Mutating a minibinder against a glycine cleavage system transcriptional repressor

The target is the glycine cleavage system transcriptional repressor from Nevskiaceae.

Target sequence: MSAQDSLLSISVLARARANIPLELFRAIRERGCEVEDCRIAPIGDRLAANLVVSGNWSALGRLETALPGIAQKLDLQVRFERCGPREQNPEFRPYAADVIAPQQPDLLVHLLEFFASQDVEVAEISTQKYASNYTGAEMCSVQMVLHVPVNQHPQALRESFMDLCDDLNADGMLDPIKT

Starting binder sequence: SKEEAVASLARVVASIIERANGDISKVAERVFRLLRRMLKKLENEKVYSIITKLLGLAFESAKDKEFAKEKIEEFLSEDPKVAKFSKENGLNLN

A model of the two together, with the target as the first chain:
Amino acid sequence: MSAQDSLLSISVLARARANIPLELFRAIRERGCEVEDCRIAPIGDRLAANLVVSGNWSALGRLETALPGIAQKLDLQVRFERCGPREQNPEFRPYAADVIAPQQPDLLVHLLEFFASQDVEVAEISTQKYASNYTGAEMCSVQMVLHVPVNQHPQALRESFMDLCDDLNADGMLDPIKT
Amino acid sequence: SKEEAVASLARVVASIIERANGDISKVAERVFRLLRRMLKKLENEKVYSIITKLLGLAFESAKDKEFAKEKIEEFLSEDPKVAKFSKENGLNLN
């Protein structure tokens, strides 16, 4: 374990119940730890949570020792590992992409291939599939958080992205995220 | 094909209107941009008919009918062929 592994990464999968986030945060706080970063979302009929937790040496140790018992009590699947802080990269600016299309093969693959070709990191992806009541069509909505290099030409990137969306018969938006 | 592209975009427009839940002001620019893309793909009476139906859908779903009417009339003022077709083929904004 390196000297820079001063945080605890926790991944949780559970049957979705409304009280799990509260119970989990309480258990973490009771042991003197703080949640530094958190992503919690429903995935199917499950709840998925990914957390980064800080605390002093003994607090993190107590939490690590307690996590298997917490998992059993709350009926969670839990994995955890010491980790370091997220790397800061000042050479990127955050952007959001939003895509709406009828369901089609490899939509996400095409989007991911495009951004990789542009040297743009995809930091987050969220998708929703739904049926339109007006048309009966199966639809897909995609939201992405992107890290665009500061030396990238944003208008050229946007134009290339719009061309991709046209080729996919999709509606797309690509805009900087205000800090 | 161009016909498939227009059909796909029409489904996107309909979905955007549906998800707006009557708040057309938040989606109007996006809808009109997509309708213009449909016209760029194919310019015939079938496409004009699809656009007329989508404009009607947007108006009927709108909570603020006066806003929706104003925006639809702005769009039509920029597309005389669609405007003529829509007027002759049953677009009702009243």

All structures and outcomes here come from comparing computer predictions of the complex, and none is measured.

The first step, R30→E in helix 2 of the binder, is predicted to be severely damaging. The arginine forms a salt bridge with target D171 and lies against M173, whereas the glutamate variant cannot be placed reliably on the target. The likely cause is that reversing the charge turns attraction to the aspartate into repulsion. The starting design remains the current lead.

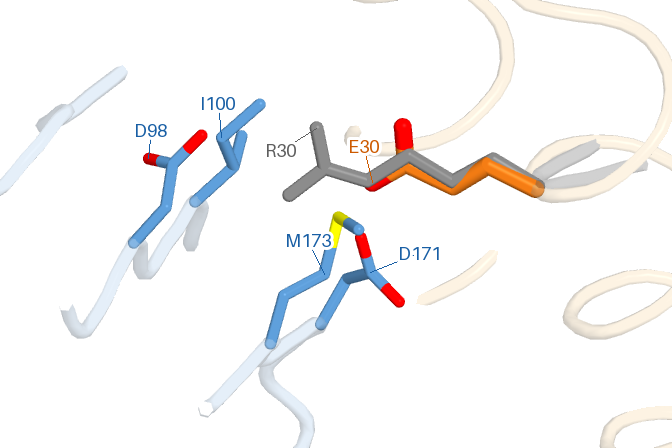
R30→E is overlaid on the earlier pose, with the old side chain gray, the new one orange, and target D98, I100, D171 and M173 blue. The close-ups each come from a single predicted structure, whose polar contacts are dashed; the discussion ignores those that don't recur across predictions.

V12→S, in helix 1, also ranks far worse. Valine rests on a nonpolar stretch of the target, I100, A101 and P102, and with serine no dependable complex emerges. A small hydroxyl side chain probably covers this patch poorly, so valine stays.

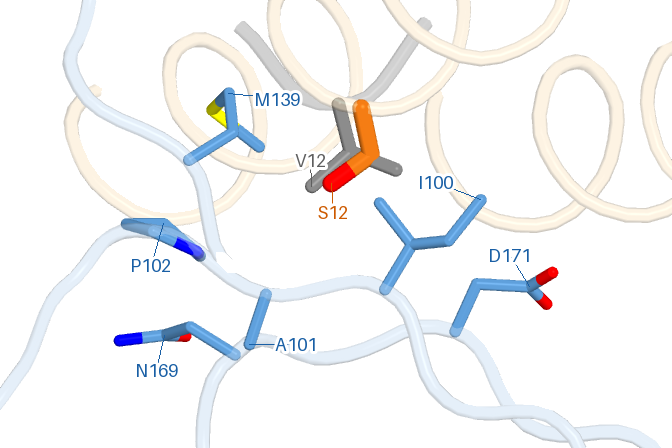
V12→S is shown with target I100, A101, P102 and M139.

L9→N, in the same helix, is predicted to be advantageous. Leucine leans against the target's loop residue N169, while asparagine only grazes it. An amide may suit this polar neighbor better than a hydrocarbon does, although the contacts alone do not explain the gain. This variant becomes the current lead.

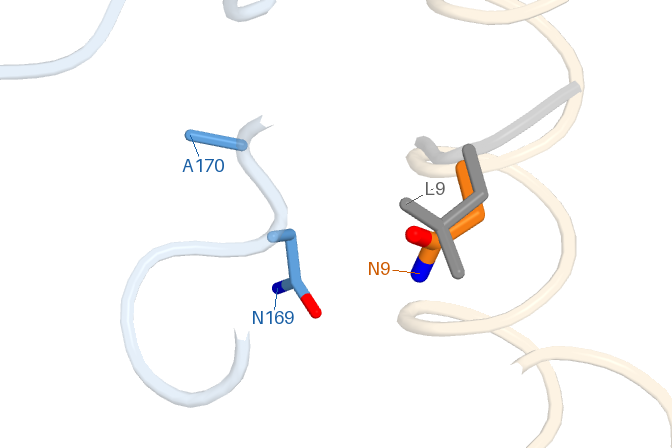
L9→N is shown beside target N169 and A170.

With E18→L, farther along helix 1, the design ranks far worse. Glutamate hydrogen-bonds to target S132 and N133, including the backbone of N133, and sits against Y134. Leucine has no side-chain atoms that can accept these bonds, which may be why the variant has no trustworthy binding position. E18 is kept.

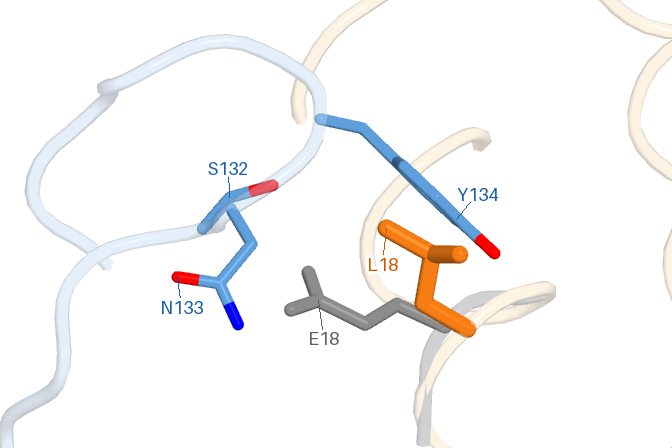
E18→L is overlaid on the earlier pose near target S132, N133 and Y134.

The next step pairs S8→Q in helix 1 with L34→V in helix 2, and it ranks better. Serine contacts target N169, and the longer glutamine reaches P102 as well. Valine lies against target D171, as leucine did. The added reach is a plausible benefit, but this step cannot separate the mutations. Both join N9 in the current lead.

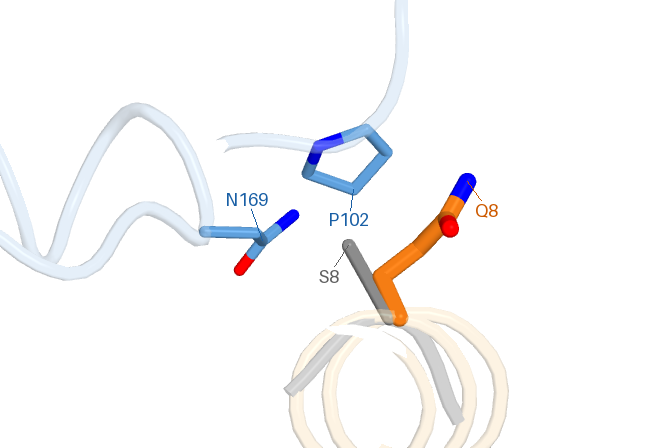
S8→Q is shown with target P102 and N169.

I16→W, in helix 1, is predicted to be highly damaging. Isoleucine sits against target D171, and the tryptophan variant yields no reliable complex. Its large, rigid ring probably needs more room than this site offers, and the mutation is dropped.

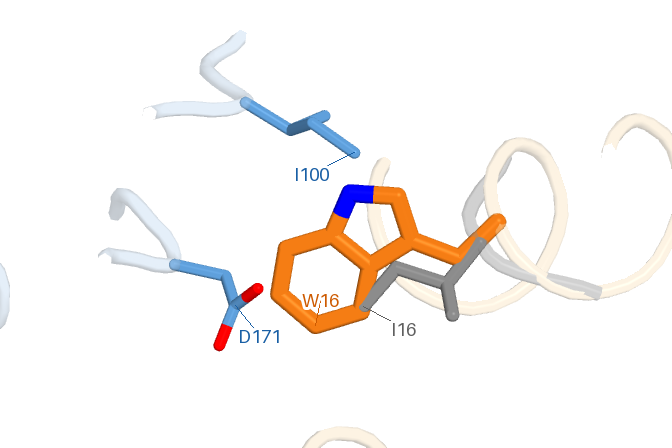
I16→W is overlaid on the earlier pose beside target I100 and D171.

Combining R11→V in helix 1 with L57→K in helix 3 ranks far worse. Valine keeps arginine's contact with target A137 and adds M139, while lysine takes leucine's place against target Y134. Among other shifts, binder S15 loses touch with target M139, and binder R30 loses the salt bridge it makes to target D98 in the current lead. These losses, or a charged group replacing a nonpolar one beside the tyrosine, could account for the decline. Neither mutation can be blamed alone, and neither is kept.

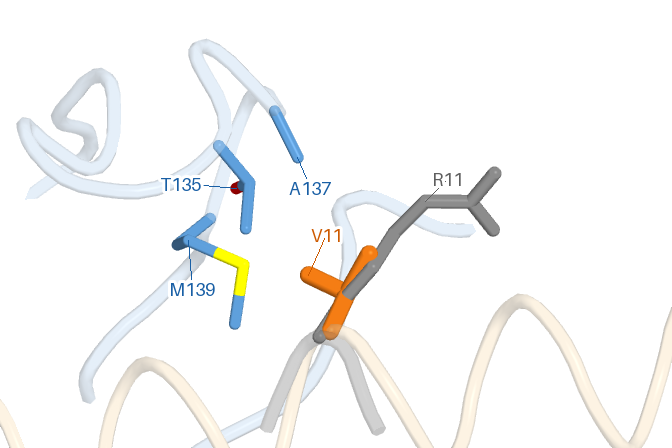
R11→V is shown with target T135, A137 and M139.

A14→Y in helix 1 and R30→Y in helix 2 are together predicted to be very damaging. Alanine fits against target Y134, and arginine pairs with target D98 and D171. With the tyrosines, the binder's placement becomes uncertain. Crowding at position 14 and loss of charge at position 30 are both plausible causes, and the current lead is unchanged.

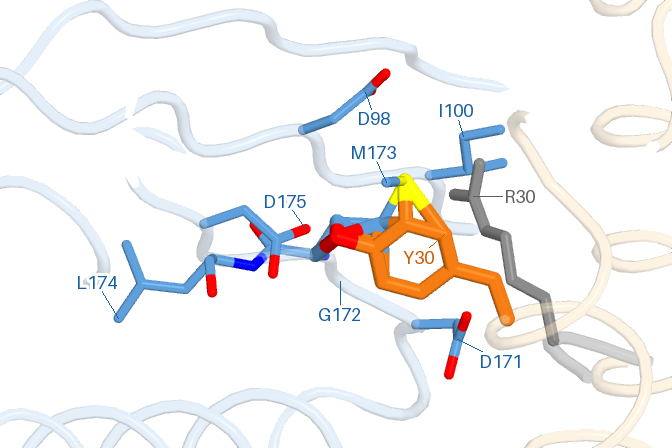
R30→Y is shown among target D98, I100, D171 and M173.

R37→I, in helix 2, ranks worse. Arginine forms a salt bridge with target D166 and a hydrogen bond to the backbone of A170, whereas isoleucine merely brushes D166. Binder Q8 and K41 gain hydrogen bonds to target N169, while binder N9 loses the one it makes there in the current lead. This reshuffling apparently cannot replace the charged side chain, so R37 stays.

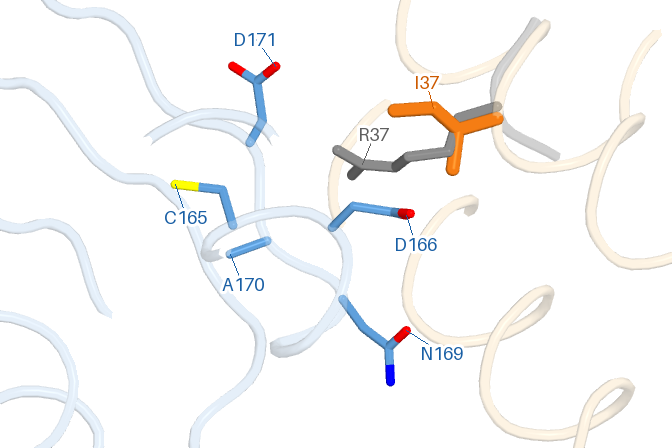
R37→I is shown near target D166, N169 and A170.

Back at position 30, R30→I ranks far worse and is discarded. The arginine's salt bridges to target D98 and D171 give way to a complex that cannot be modelled with confidence. Isoleucine could in principle cover target M173, but it cannot pair with an aspartate. Taken with the glutamate and tyrosine variants, this suggests that the position needs positive charge.

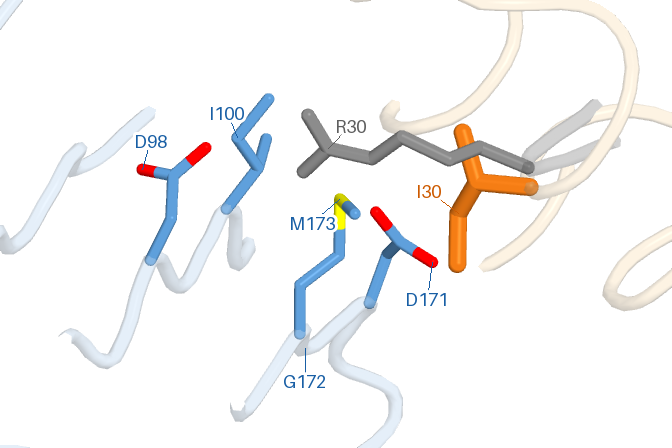
R30→I is overlaid on the earlier pose with target D98, I100, D171 and M173.

Making R19→G in helix 1 along with R37→K in helix 2 is predicted to be damaging. Lysine preserves the salt bridge to target D166 and the hydrogen bond to the A170 backbone. Glycine gives up arginine's hydrogen bonds to target Y130 and S141, and binder S15 also loses its bond to Y130. The contacts point toward glycine, which also tends to destabilize helices, but its effect is not isolated. Both arginines remain.

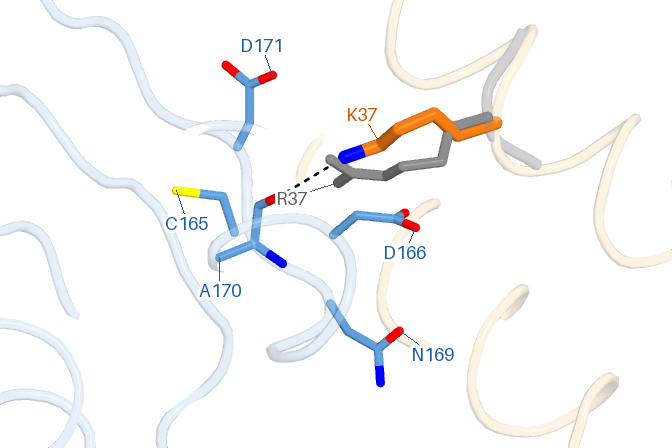
R37→K is shown with target D166, N169 and A170.

K41→I, farther along helix 2, ranks worse. Lysine pairs with target D166, while isoleucine makes no lasting contact with the target. Binder R19 and R30 also lose their respective bonds to target Y130 and D98. The acidic D166 seems to favor a positive partner here even with binder R37 nearby, and K41 is retained.

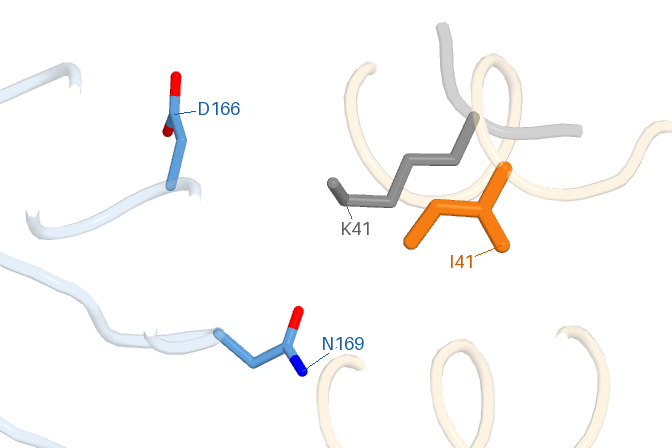
K41→I is shown beside target D166 and N169.

Q8→T, in helix 1, is predicted to be strongly damaging. Threonine touches target P102 and N169 just as glutamine does, so the local contacts do not explain the result. Farther away, binder R19 loses its hydrogen bond to target Y130, and binder R33 loses its bonds to target D171 and G172. The short, branched side chain may change how the binder sits as a whole. Glutamine stays in the current lead.

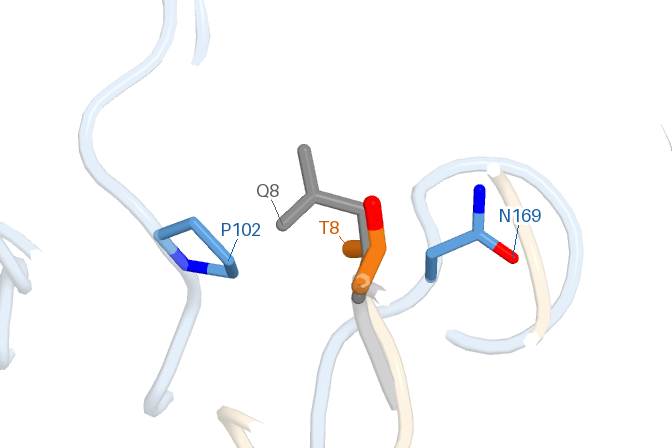
Q8→T is shown with target P102 and N169.

With R33→M in helix 2, the design ranks worse. Arginine makes a salt bridge to target D171 and a hydrogen bond to the backbone of G172, while methionine rests on target M162 instead. That nonpolar contact appears to be worth less than the polar bonds it replaces, and the mutation is set aside.

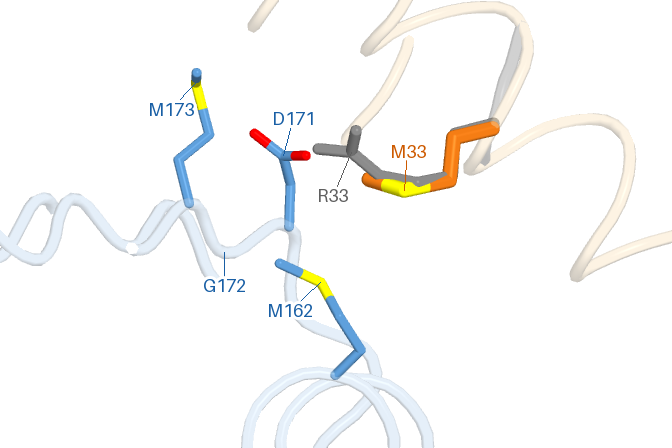
R33→M is shown among target M162, D171, G172 and M173.

R11→I and V12→Y, neighbors in helix 1, together rank far worse. In the current lead, the arginine touches target A137 and the valine touches P102, but the double mutant finds no convincing position. Tyrosine may be too large for the valine's site, though the loss of arginine could also contribute. Neither mutation is carried forward.

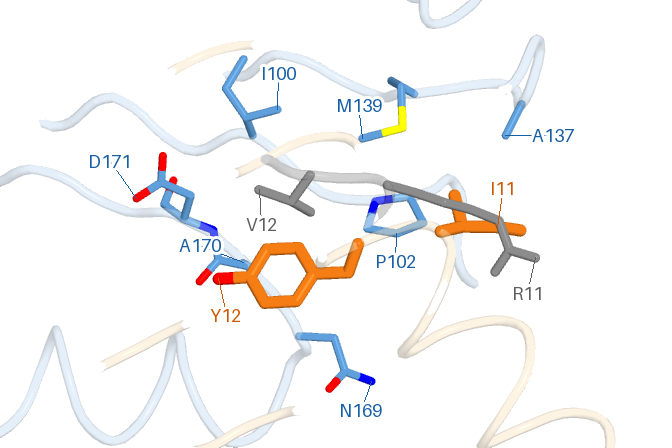
R11→I and V12→Y are shown with target I100, P102, A137 and M139.

E18→F, in helix 1, is predicted to be severely damaging. Glutamate's hydrogen bonds to target S132 and N133 are no longer possible, and no reliable complex is obtained. A ring might seem a good partner for target Y134, but phenylalanine and leucine both fare badly, suggesting that hydrogen bonding matters more here than nonpolar surface. E18 stays.

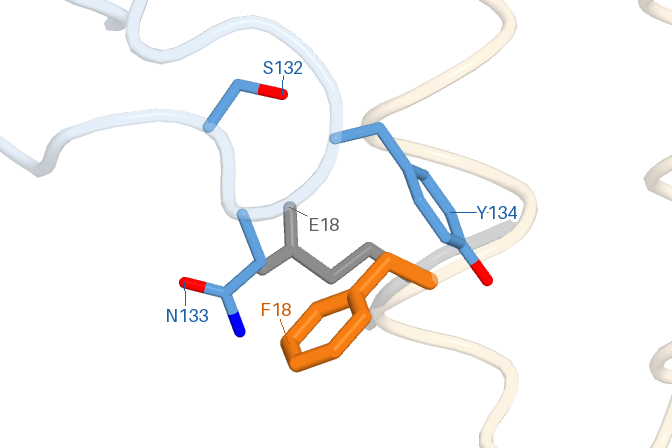
E18→F is shown beside target S132, N133 and Y134.

I16→L, also in helix 1, ranks better. Leucine keeps the contact with target D171 and extends to I100. Around it, binder S15 also meets I100, binder R19 gains a salt bridge to target D98, and binder R30 hydrogen-bonds to the D98 backbone. In exchange, S15 and R19 lose their hydrogen bonds to target Y130, and binder A14 leaves target Y134. Moving the side chain's branch without adding tryptophan's bulk seems to let the helix settle more favorably. The mutation enters the current lead.

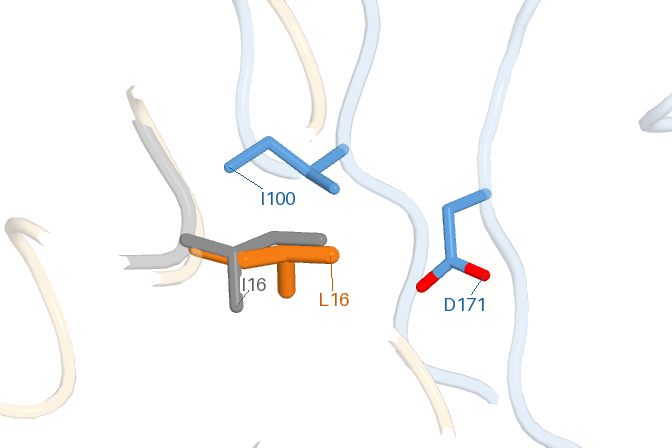
I16→L is shown with target I100 and D171.

The best design overall carries S8→Q, L9→N, I16→L and L34→V. It ranks far better than the start, and its interface is predicted with confidence.

Final binder sequence: SKEEAVAQNARVVASLIERANGDISKVAERVFRVLRRMLKKLENEKVYSIITKLLGLAFESAKDKEFAKEKIEEFLSEDPKVAKFSKENGLNLN

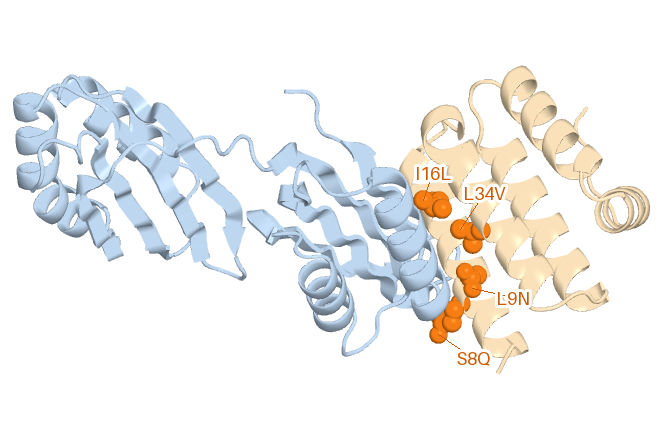
The final complex is shown with the target pale blue, the binder pale orange, and the side chains that differ from the start as orange spheres.

Against this target, the predictions favor a positively charged face on binder helix 2. R30 pairs with target D98 and D171 and appears the most sensitive to replacement, while R33 meets target D171, and R37 and K41 meet target D166. On helix 1, they favor a hydrogen-bond acceptor, E18, for target S132 and N133, and the best design keeps a long, basic R19 that reaches target D98 and S141.

Between these polar anchors, the predictions prefer modest nonpolar side chains, with binder V12 on target P102 and binder L16 on target I100. Near target N169, they prefer the amides of binder Q8 and N9. Binder R11, A14, V34 and L57 were changed only in pairs, so their individual needs remain open. The changes to avoid are removing positive charge opposite the aspartates, making position 18 hydrophobic, and placing serine at 12, threonine at 8 or a bulky ring at 16.